# Shaping a minibinder for a nucleotidyl transferase domain

The target was a polymerase nucleotidyl transferase domain-containing protein from an unclassified member of the Bacteroidota, possibly represented here by a single domain.

Target sequence: MISQSQINDVISKIVTYYKPEKILLFGSYANGTATEDSDLDLLVVKNSDLPRYKRALELRRYLRPFKFLFPIDLLVFTNEELVNQSTSSFSFANDVLSTCKIVYEKK

The site spanned helices, strands and loops, and mixed aromatic side chains with charged ones. The starting design, a 63-residue minibinder, met it mainly through helices 1 and 3.

Starting sequence: SPEERFIAKIRRTFERLWREAAKDRLTKELVDAKNRIRAAFRNGASLEEVLKVFYAFEDVAAQ

Backbone model:
Amino acid sequence: MISQSQINDVISKIVTYYKPEKILLFGSYANGTATEDSDLDLLVVKNSDLPRYKRALELRRYLRPFKFLFPIDLLVFTNEELVNQSTSSFSFANDVLSTCKIVYEKK
Amino acid sequence: SPEERFIAKIRRTFERLWREAAKDRLTKELVDAKNRIRAAFRNGASLEEVLKVFYAFEDVAAQ
């Protein structure tokens, strides 16, 4: 299983080098059901001019030098996108927001 | 693979949300968008392509 110390290290590296506005933990590590095979699930909030589907690849490049040896699922949204989707019944981001834990918020 | 596991999580979330949507009025645009994401799942698309198609579906659904 991925330890809290490992999770904190990932969060710290994202904060330091990617400089997001917010990071949300979701999935099994957020709801306490993680197992040995569970991936770490993070939704990162940051303004970006990239299409949504390309942003996780950009973030992964920032993290590559640290060579984390466990799988990390990454999503990146802008704050505006999260607000716009908060009223949609079809939003994956909104589904995440209903069950997540805020693990970093700027200021 | 980790990518395949993440795609499976996305698929389960999509199918749950779609089941709820079937109780409401459906447009041709929304049905077409749903068909595109289901095709991506069926064809073994990459995580990037799955996200691209899923986000397009979300944008249609938010209208």
């Amino acid at each position: 299983m991925i330890s809290q110390s490992q999770i904190n290290d990932v969060i710290s590296k994202i904060v330091t080098y990617y400089k997001p506005e917010k990071i949300l933990l979701f999935g099994s590590y957020a709801n306490g059901t993680a197992t040995e095979d569970s991936d770490l699930d993070l939704l990162v909030v940051k303004n970006s001019d990239l299409p949504r589907y390309k942003r996780a690849l950009e973030l992964r490049r920032y993290l590559r030098p640290f060579k984390f040896l466990f799988p990390i699922d990454l999503l990146v949204f802008t704050n505006e996108e999260l607000v716009n989707q908060s009223t949609s019944s079809f939003s994956f981001a909104n589904d995440v927001l209903s069950t997540c834990k805020i693990v970093y918020e700027k200021k | 693979s980790p990518e395949e596991r993440f795609i499976a999580k996305i698929r389960r979330t999509f199918e749950r949300l779609w089941r709820e949507a079937a109780k409401d009025r459906l447009t041709k645009e929304l049905v077409d968008a749903k068909n595109r994401i289901r095709a991506a799942f069926r064809n073994g698309a990459s995580l990037e392509e799955v996200l691209k198609v899923f986000y397009a579906f979300e944008d249609v659904a938010a209208q």

All structures, and all verdicts on binding, were computed rather than measured. Each mutant was made from the best design so far and compared with it. Swapped residues always belong to the binder, and the residues they touch belong to the target.

## The binder's first two helices

The first mutant had lysine in place of Arg16, which had formed a salt bridge from helix 1 to the target's Asp95. Predicted affinity worsened. No reliable binding arrangement emerged. Lysine keeps the charge, so arginine's longer reach and its ability to donate several hydrogen bonds may have mattered.

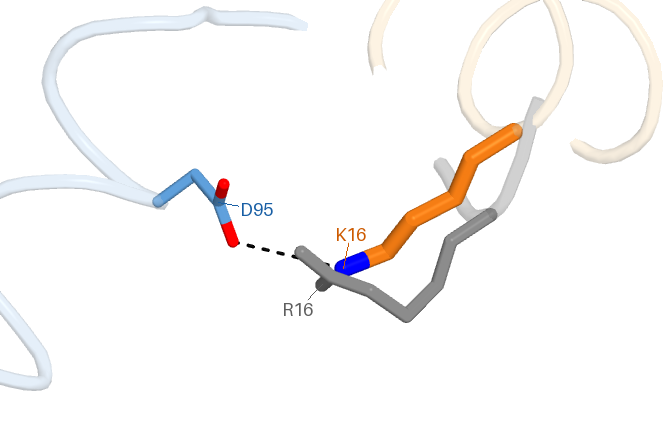
Lysine in place of Arg16 near Asp95, with the old side chain gray, the new one orange and the target's residues blue. Throughout, dashed lines are the polar contacts of just the one model drawn; only those that persist from model to model count as bonds in the text.

Next came histidine in place of Phe6, which had rested on the target's Asp73 and Leu75, together with phenylalanine in place of Leu30, a helix 2 residue without a steady contact. The pair was roughly neutral for predicted binding and was not kept. The binder sat differently, with His6 grazing Phe68 and Leu69 and Phe30 still making no lasting contact, so the tie said little about the original interface.

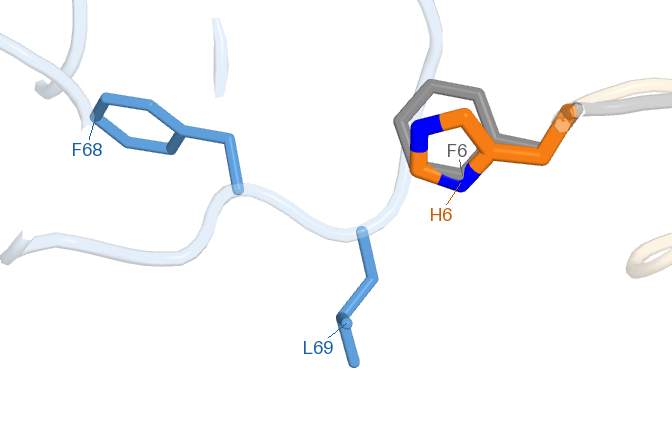
Histidine in place of Phe6 near the target's Phe68 and Leu69, with the old binder laid onto the new pose.

## The end of helix 3

Serine was put in place of Ala61, which had lain against the target's Phe90. Following this swap, the modelled complex was less stable. The binder's placement became uncertain, perhaps because a hydroxyl suited the aromatic neighbor less well than a plain methyl group.

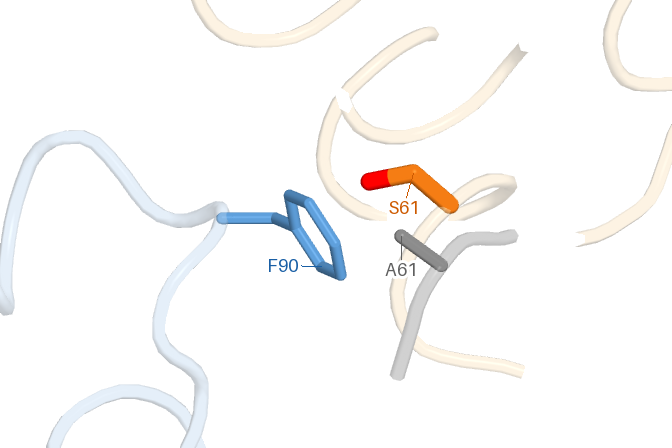
Serine in place of Ala61 beside the target's Phe90.

Alanine in place of Asp59 removed the carboxylate that had paired with the target's Arg52. This likely made a looser binder than the best design so far, according to the prediction. Again no dependable pose was found, suggesting that the salt bridge helped to hold helix 3 in position.

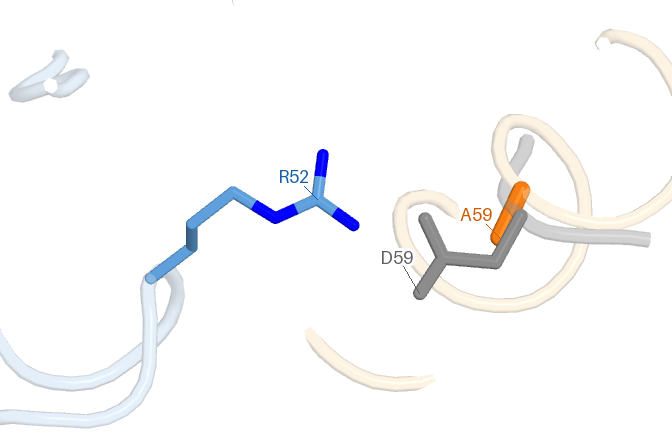
Alanine in place of Asp59 near the target's Arg52, with the mutant laid onto the earlier design's pose.

## Around the target's Phe90 and Phe92

Another mutant carried tryptophan in place of Leu17, a helix 1 residue touching Phe90. In sum, predicted binding was essentially unaffected, and leucine stayed. The indole spread over Phe90, Ser91 and Phe92 and hydrogen-bonded to Asp95, but these extra contacts brought no evident benefit.

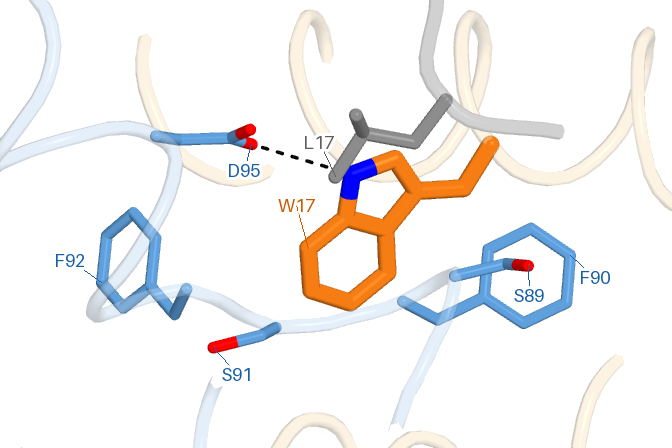
Tryptophan in place of Leu17 beside the target's Ser89, Phe90, Ser91, Phe92 and Asp95.

Arginine was then tried in place of Phe57, which had met Phe90 from helix 3. Predicted affinity fell sharply. The mutant had no convincing pose. It had probably lost valuable aromatic packing, and its new positive charge may have been unwelcome near the target's Arg52.

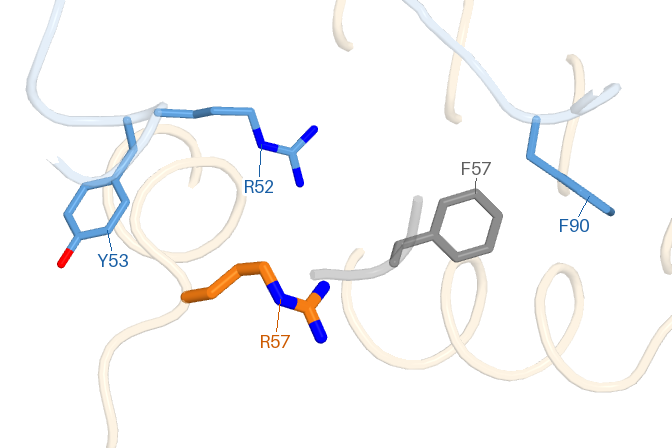
Arginine in place of Phe57 near the target's Arg52, Tyr53 and Phe90, with the mutant laid onto the earlier design's pose.

Lysine in place of Ala22 altered a loop position with no steady hold on the target. The swap was a predicted gain for binding, and this mutant became the best design so far. Lys22 made no steady contact either, so contacts did not explain the gain.

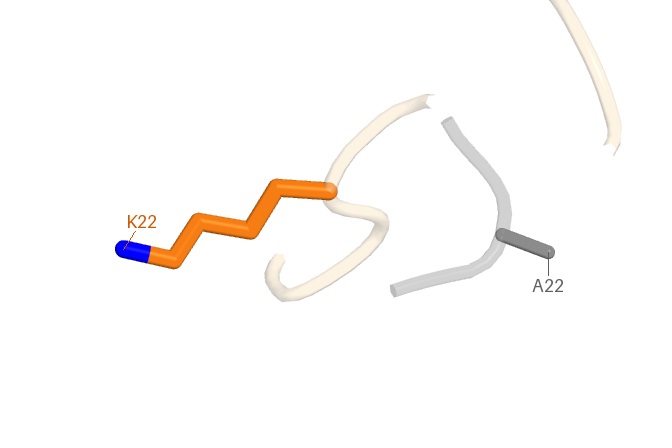
Lysine in place of Ala22, with the old binder laid onto the new pose and no target residue close enough to draw.

Tyrosine in place of Phe54 added a hydroxyl to a helix 3 ring that had leaned on the target's Phe92. The modelled complex was about equally stable afterward, and the swap was set aside. Tyr54 kept that contact and hydrogen-bonded to the backbone of Phe90. The bond may merely have repaid the cost of taking the hydroxyl out of water.

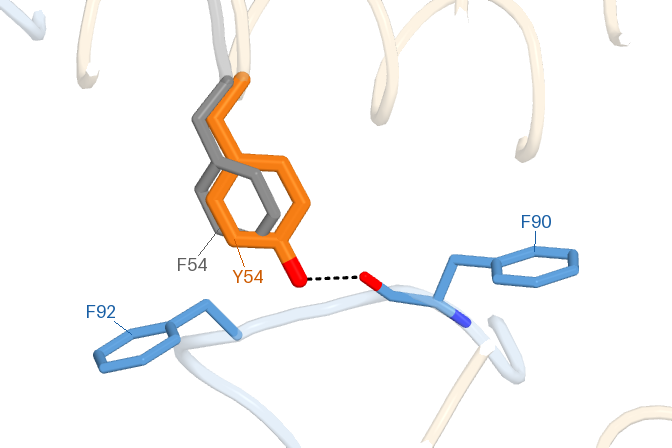
Tyrosine in place of Phe54 beside the target's Phe90 and Phe92.

## Where helices 1 and 3 meet the site

One mutant combined glutamate in place of Lys9, which had bridged the target's Asp41 and Asp73, with glutamate in place of Leu51, which had touched Tyr53. Together they were expected to make a far looser binder. The pose changed: Glu9 paired with Arg60 and lay against Pro71, while Glu51 had no steady partner. Repulsion from the two aspartates and loss of nonpolar packing were both plausible causes, but could not be separated.

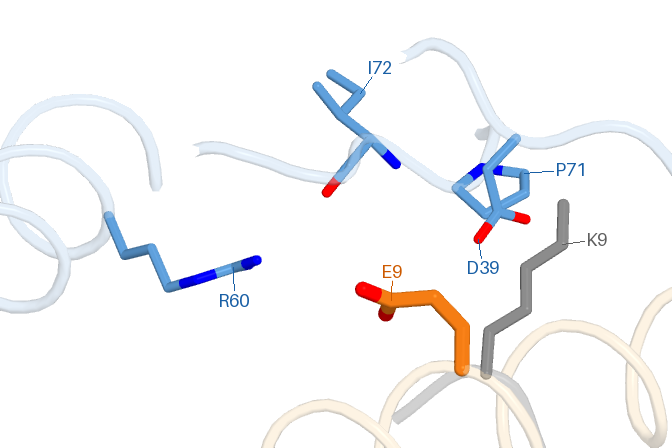
Glutamate in place of Lys9 near the target's Asp39, Arg60, Pro71 and Ile72, with the old binder laid onto the new pose.

The next mutant had aspartate in place of Glu3, which had no regular partner, and histidine in place of Leu17, the neighbor of the target's Phe90. The net result was improved predicted binding, and both swaps were carried forward. Asp3 formed a salt bridge with Arg60, while His17 stayed against Phe90 and hydrogen-bonded to its backbone and to Asp95. The binder's Glu48 also reached Leu57, although its Glu58 let go of Arg52 and Ser91. Either swap, or both, could have supplied the gain.

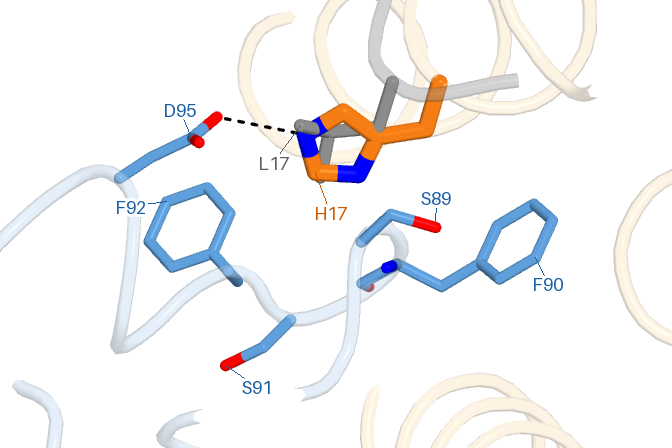
Histidine in place of Leu17 beside the target's Ser89, Phe90, Ser91, Phe92 and Asp95.

Leucine was then put in place of Phe54, the ring resting on the target's Phe92. Predicted affinity improved, making this the best design so far. Leu54 only brushed Phe92, but the binder's Ile10 now touched that ring, and its Thr13 and His17 packed against Asp95. A side chain smaller than phenylalanine or tyrosine may have let helix 1 settle closer.

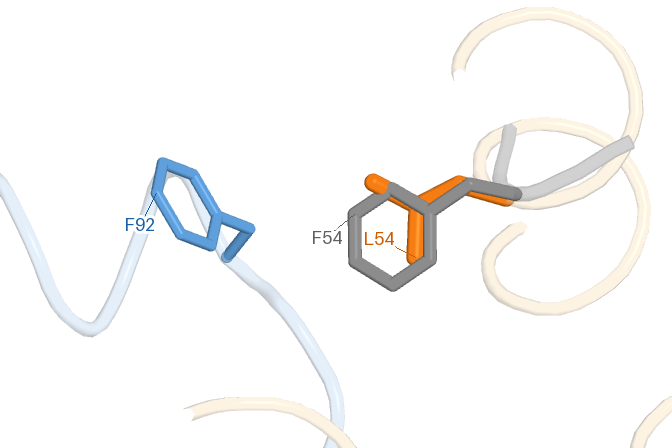
Leucine in place of Phe54 beside the target's Phe92.

Leucine in place of His17 reversed an earlier swap. By now the histidine touched the target's Phe90 and Asp95 and hydrogen-bonded to the backbone of Ser89. The reversal was a predicted loss for binding, so histidine stayed. Leu17 kept the packing, and the binder's Leu54 rested more firmly on Phe92, but the hydrogen bond was gone. Since tryptophan had earlier offered no advantage over leucine, the position seemed to reward a compact polar ring able to bond to the loop's backbone.

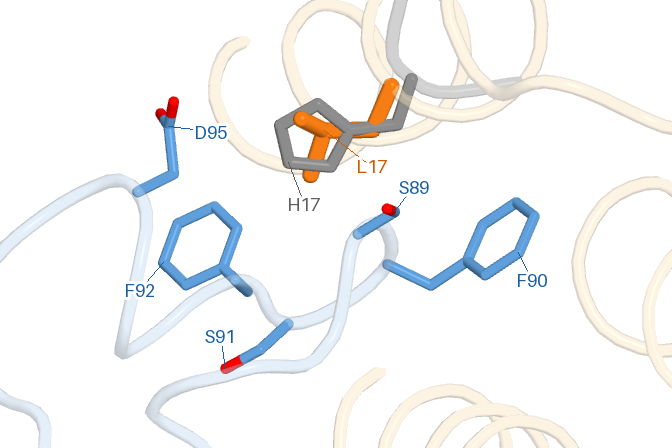
Leucine in place of His17 beside the target's Ser89, Phe90, Ser91, Phe92 and Asp95.

## The rim of the interface

Valine in place of Arg12, in helix 1, was paired with glutamate in place of Arg25, in the loop. Neither arginine had held the target steadily. With both swaps the modelled complex was about as stable as before, and neither was kept. Val12 remained unengaged, while Glu25 touched Phe90 and hydrogen-bonded to Ser89. The binder's Phe6 reached Phe26 and its Leu51 reached Leu75, but His17 lost its bond to Ser89, so gains and losses may have cancelled.

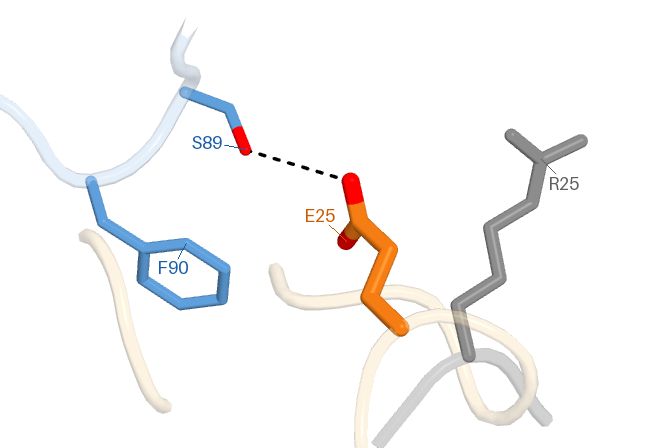
Glutamate in place of Arg25 beside the target's Ser89 and Phe90.

Glutamine in place of Glu4 neutralized a helix 1 residue with no lasting contact. The binder was predicted to be neither appreciably tighter nor looser, and glutamate stayed. Gln4 also found no partner, so this charge probably mattered little.

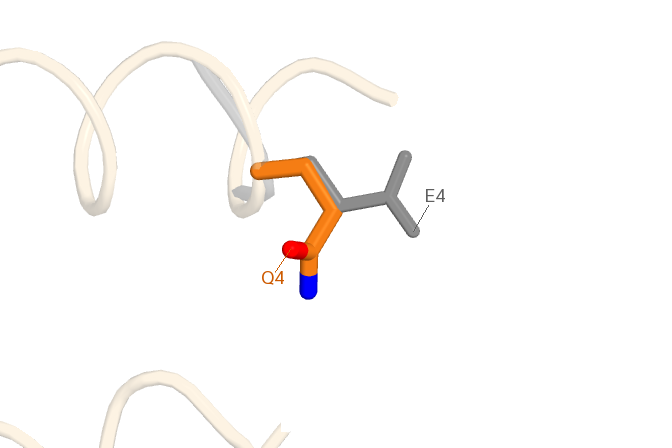
Glutamine in place of Glu4, with no target residue close enough to draw.

Proline was put in place of Leu26, another loop residue without a steady contact. On balance, predicted binding was unaffected, and the swap was dropped. Pro26 did not engage the target, and the binder's Leu30 lost a contact it had acquired with Phe90, apparently a dispensable one.

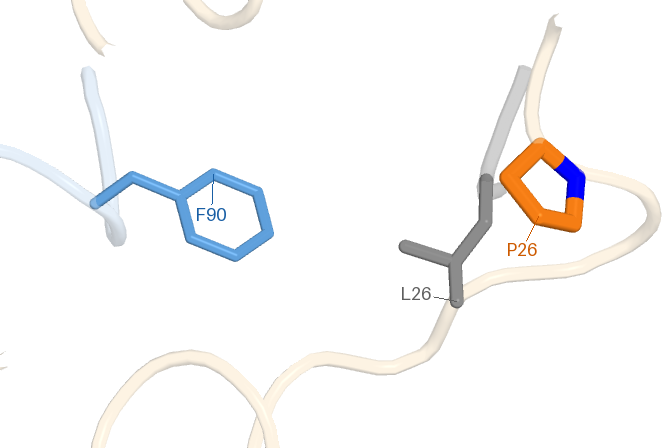
Proline in place of Leu26 near the target's Phe90.

## Facing the target's Tyr53, Phe92 and Asp95

A double mutant had leucine in place of Ile10, which had touched Phe92, and phenylalanine in place of Leu51, which had touched Tyr53. Predicted affinity worsened. Leu10 still met Phe92, and Phe51 covered Tyr53, Ala56 and Leu75. The binder's Phe6 reached Leu74 and its Glu58 regained Arg52, but its Thr13 left Asp95, His17 lost its bond to Ser89, and Glu48 parted from Lys54. The altered packing may have nudged the helices off these partners, though neither swap could be blamed alone.

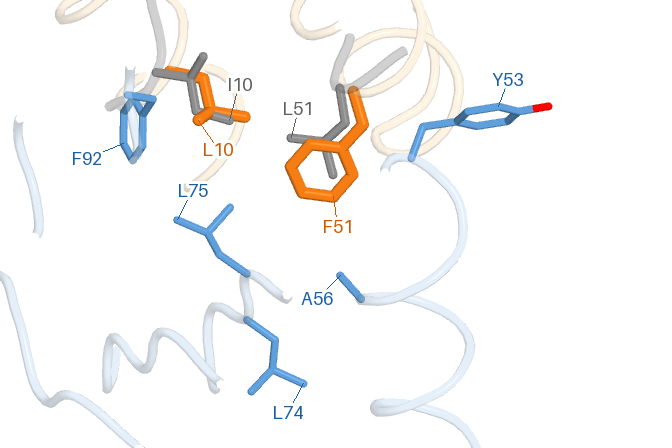
Phenylalanine in place of Leu51 and leucine in place of Ile10, near the target's Tyr53, Ala56, Leu74, Leu75 and Phe92.

Valine was tried in place of Arg16, the salt-bridge partner of the target's Asp95. The swap was a large predicted loss for binding. Val16 made no steady contact, and the binder's His17 also came away from Asp95. Taken with the lysine mutant, this suggested that both the charge and the shape of arginine counted.

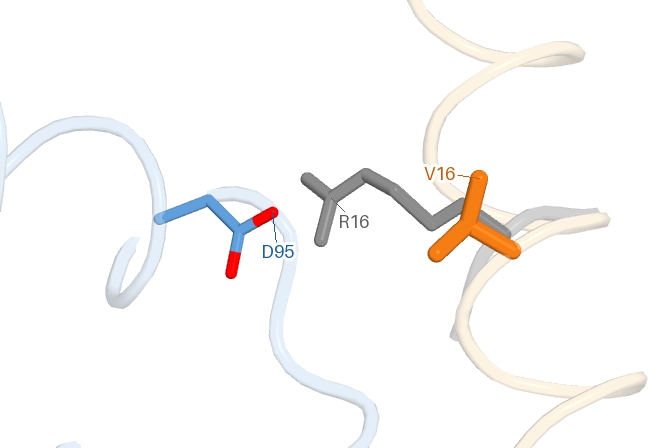
Valine in place of Arg16 near the target's Asp95.

## What the target wants from a binder

The best design overall carried aspartate in place of Glu3, histidine in place of Leu17, lysine in place of Ala22 and leucine in place of Phe54. It was predicted to bind far better than the starting design, with a confidently modelled interface.

Final sequence: SPDERFIAKIRRTFERHWREAKKDRLTKELVDAKNRIRAAFRNGASLEEVLKVLYAFEDVAAQ

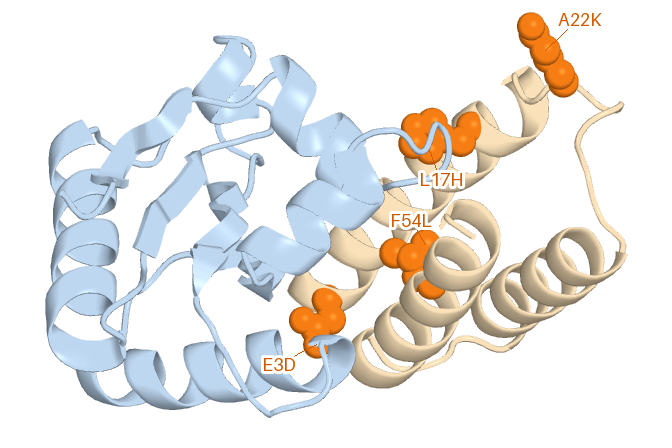
The whole final complex, with the target pale blue, the binder pale orange and the side chains that differ from the start as orange spheres.

The predictions favored nonpolar packing around the target's Phe90, notably from the binder's Phe57 and Ala61. Beside the target's Phe92 they preferred leucine to an aromatic ring at binder position 54. Against the target's Ser89, Phe90 and Asp95, they favored histidine at position 17. Lysine at 22 also helped, for no visible reason.

They also favored complementary charges, most clearly the binder's Arg16 against Asp95 and its Asp59 against Arg52. The binder's Lys9 against Asp41 and Asp73, Asp3 against Arg60, and Leu51 against Tyr53 all belonged to the best design, but were never tested singly.

The predictions argued against replacing Arg16, even with lysine, removing the acid at position 59, or putting polar or charged side chains at 57 and 61. Larger side chains and extra contacts did not, by themselves, bring tighter predicted binding.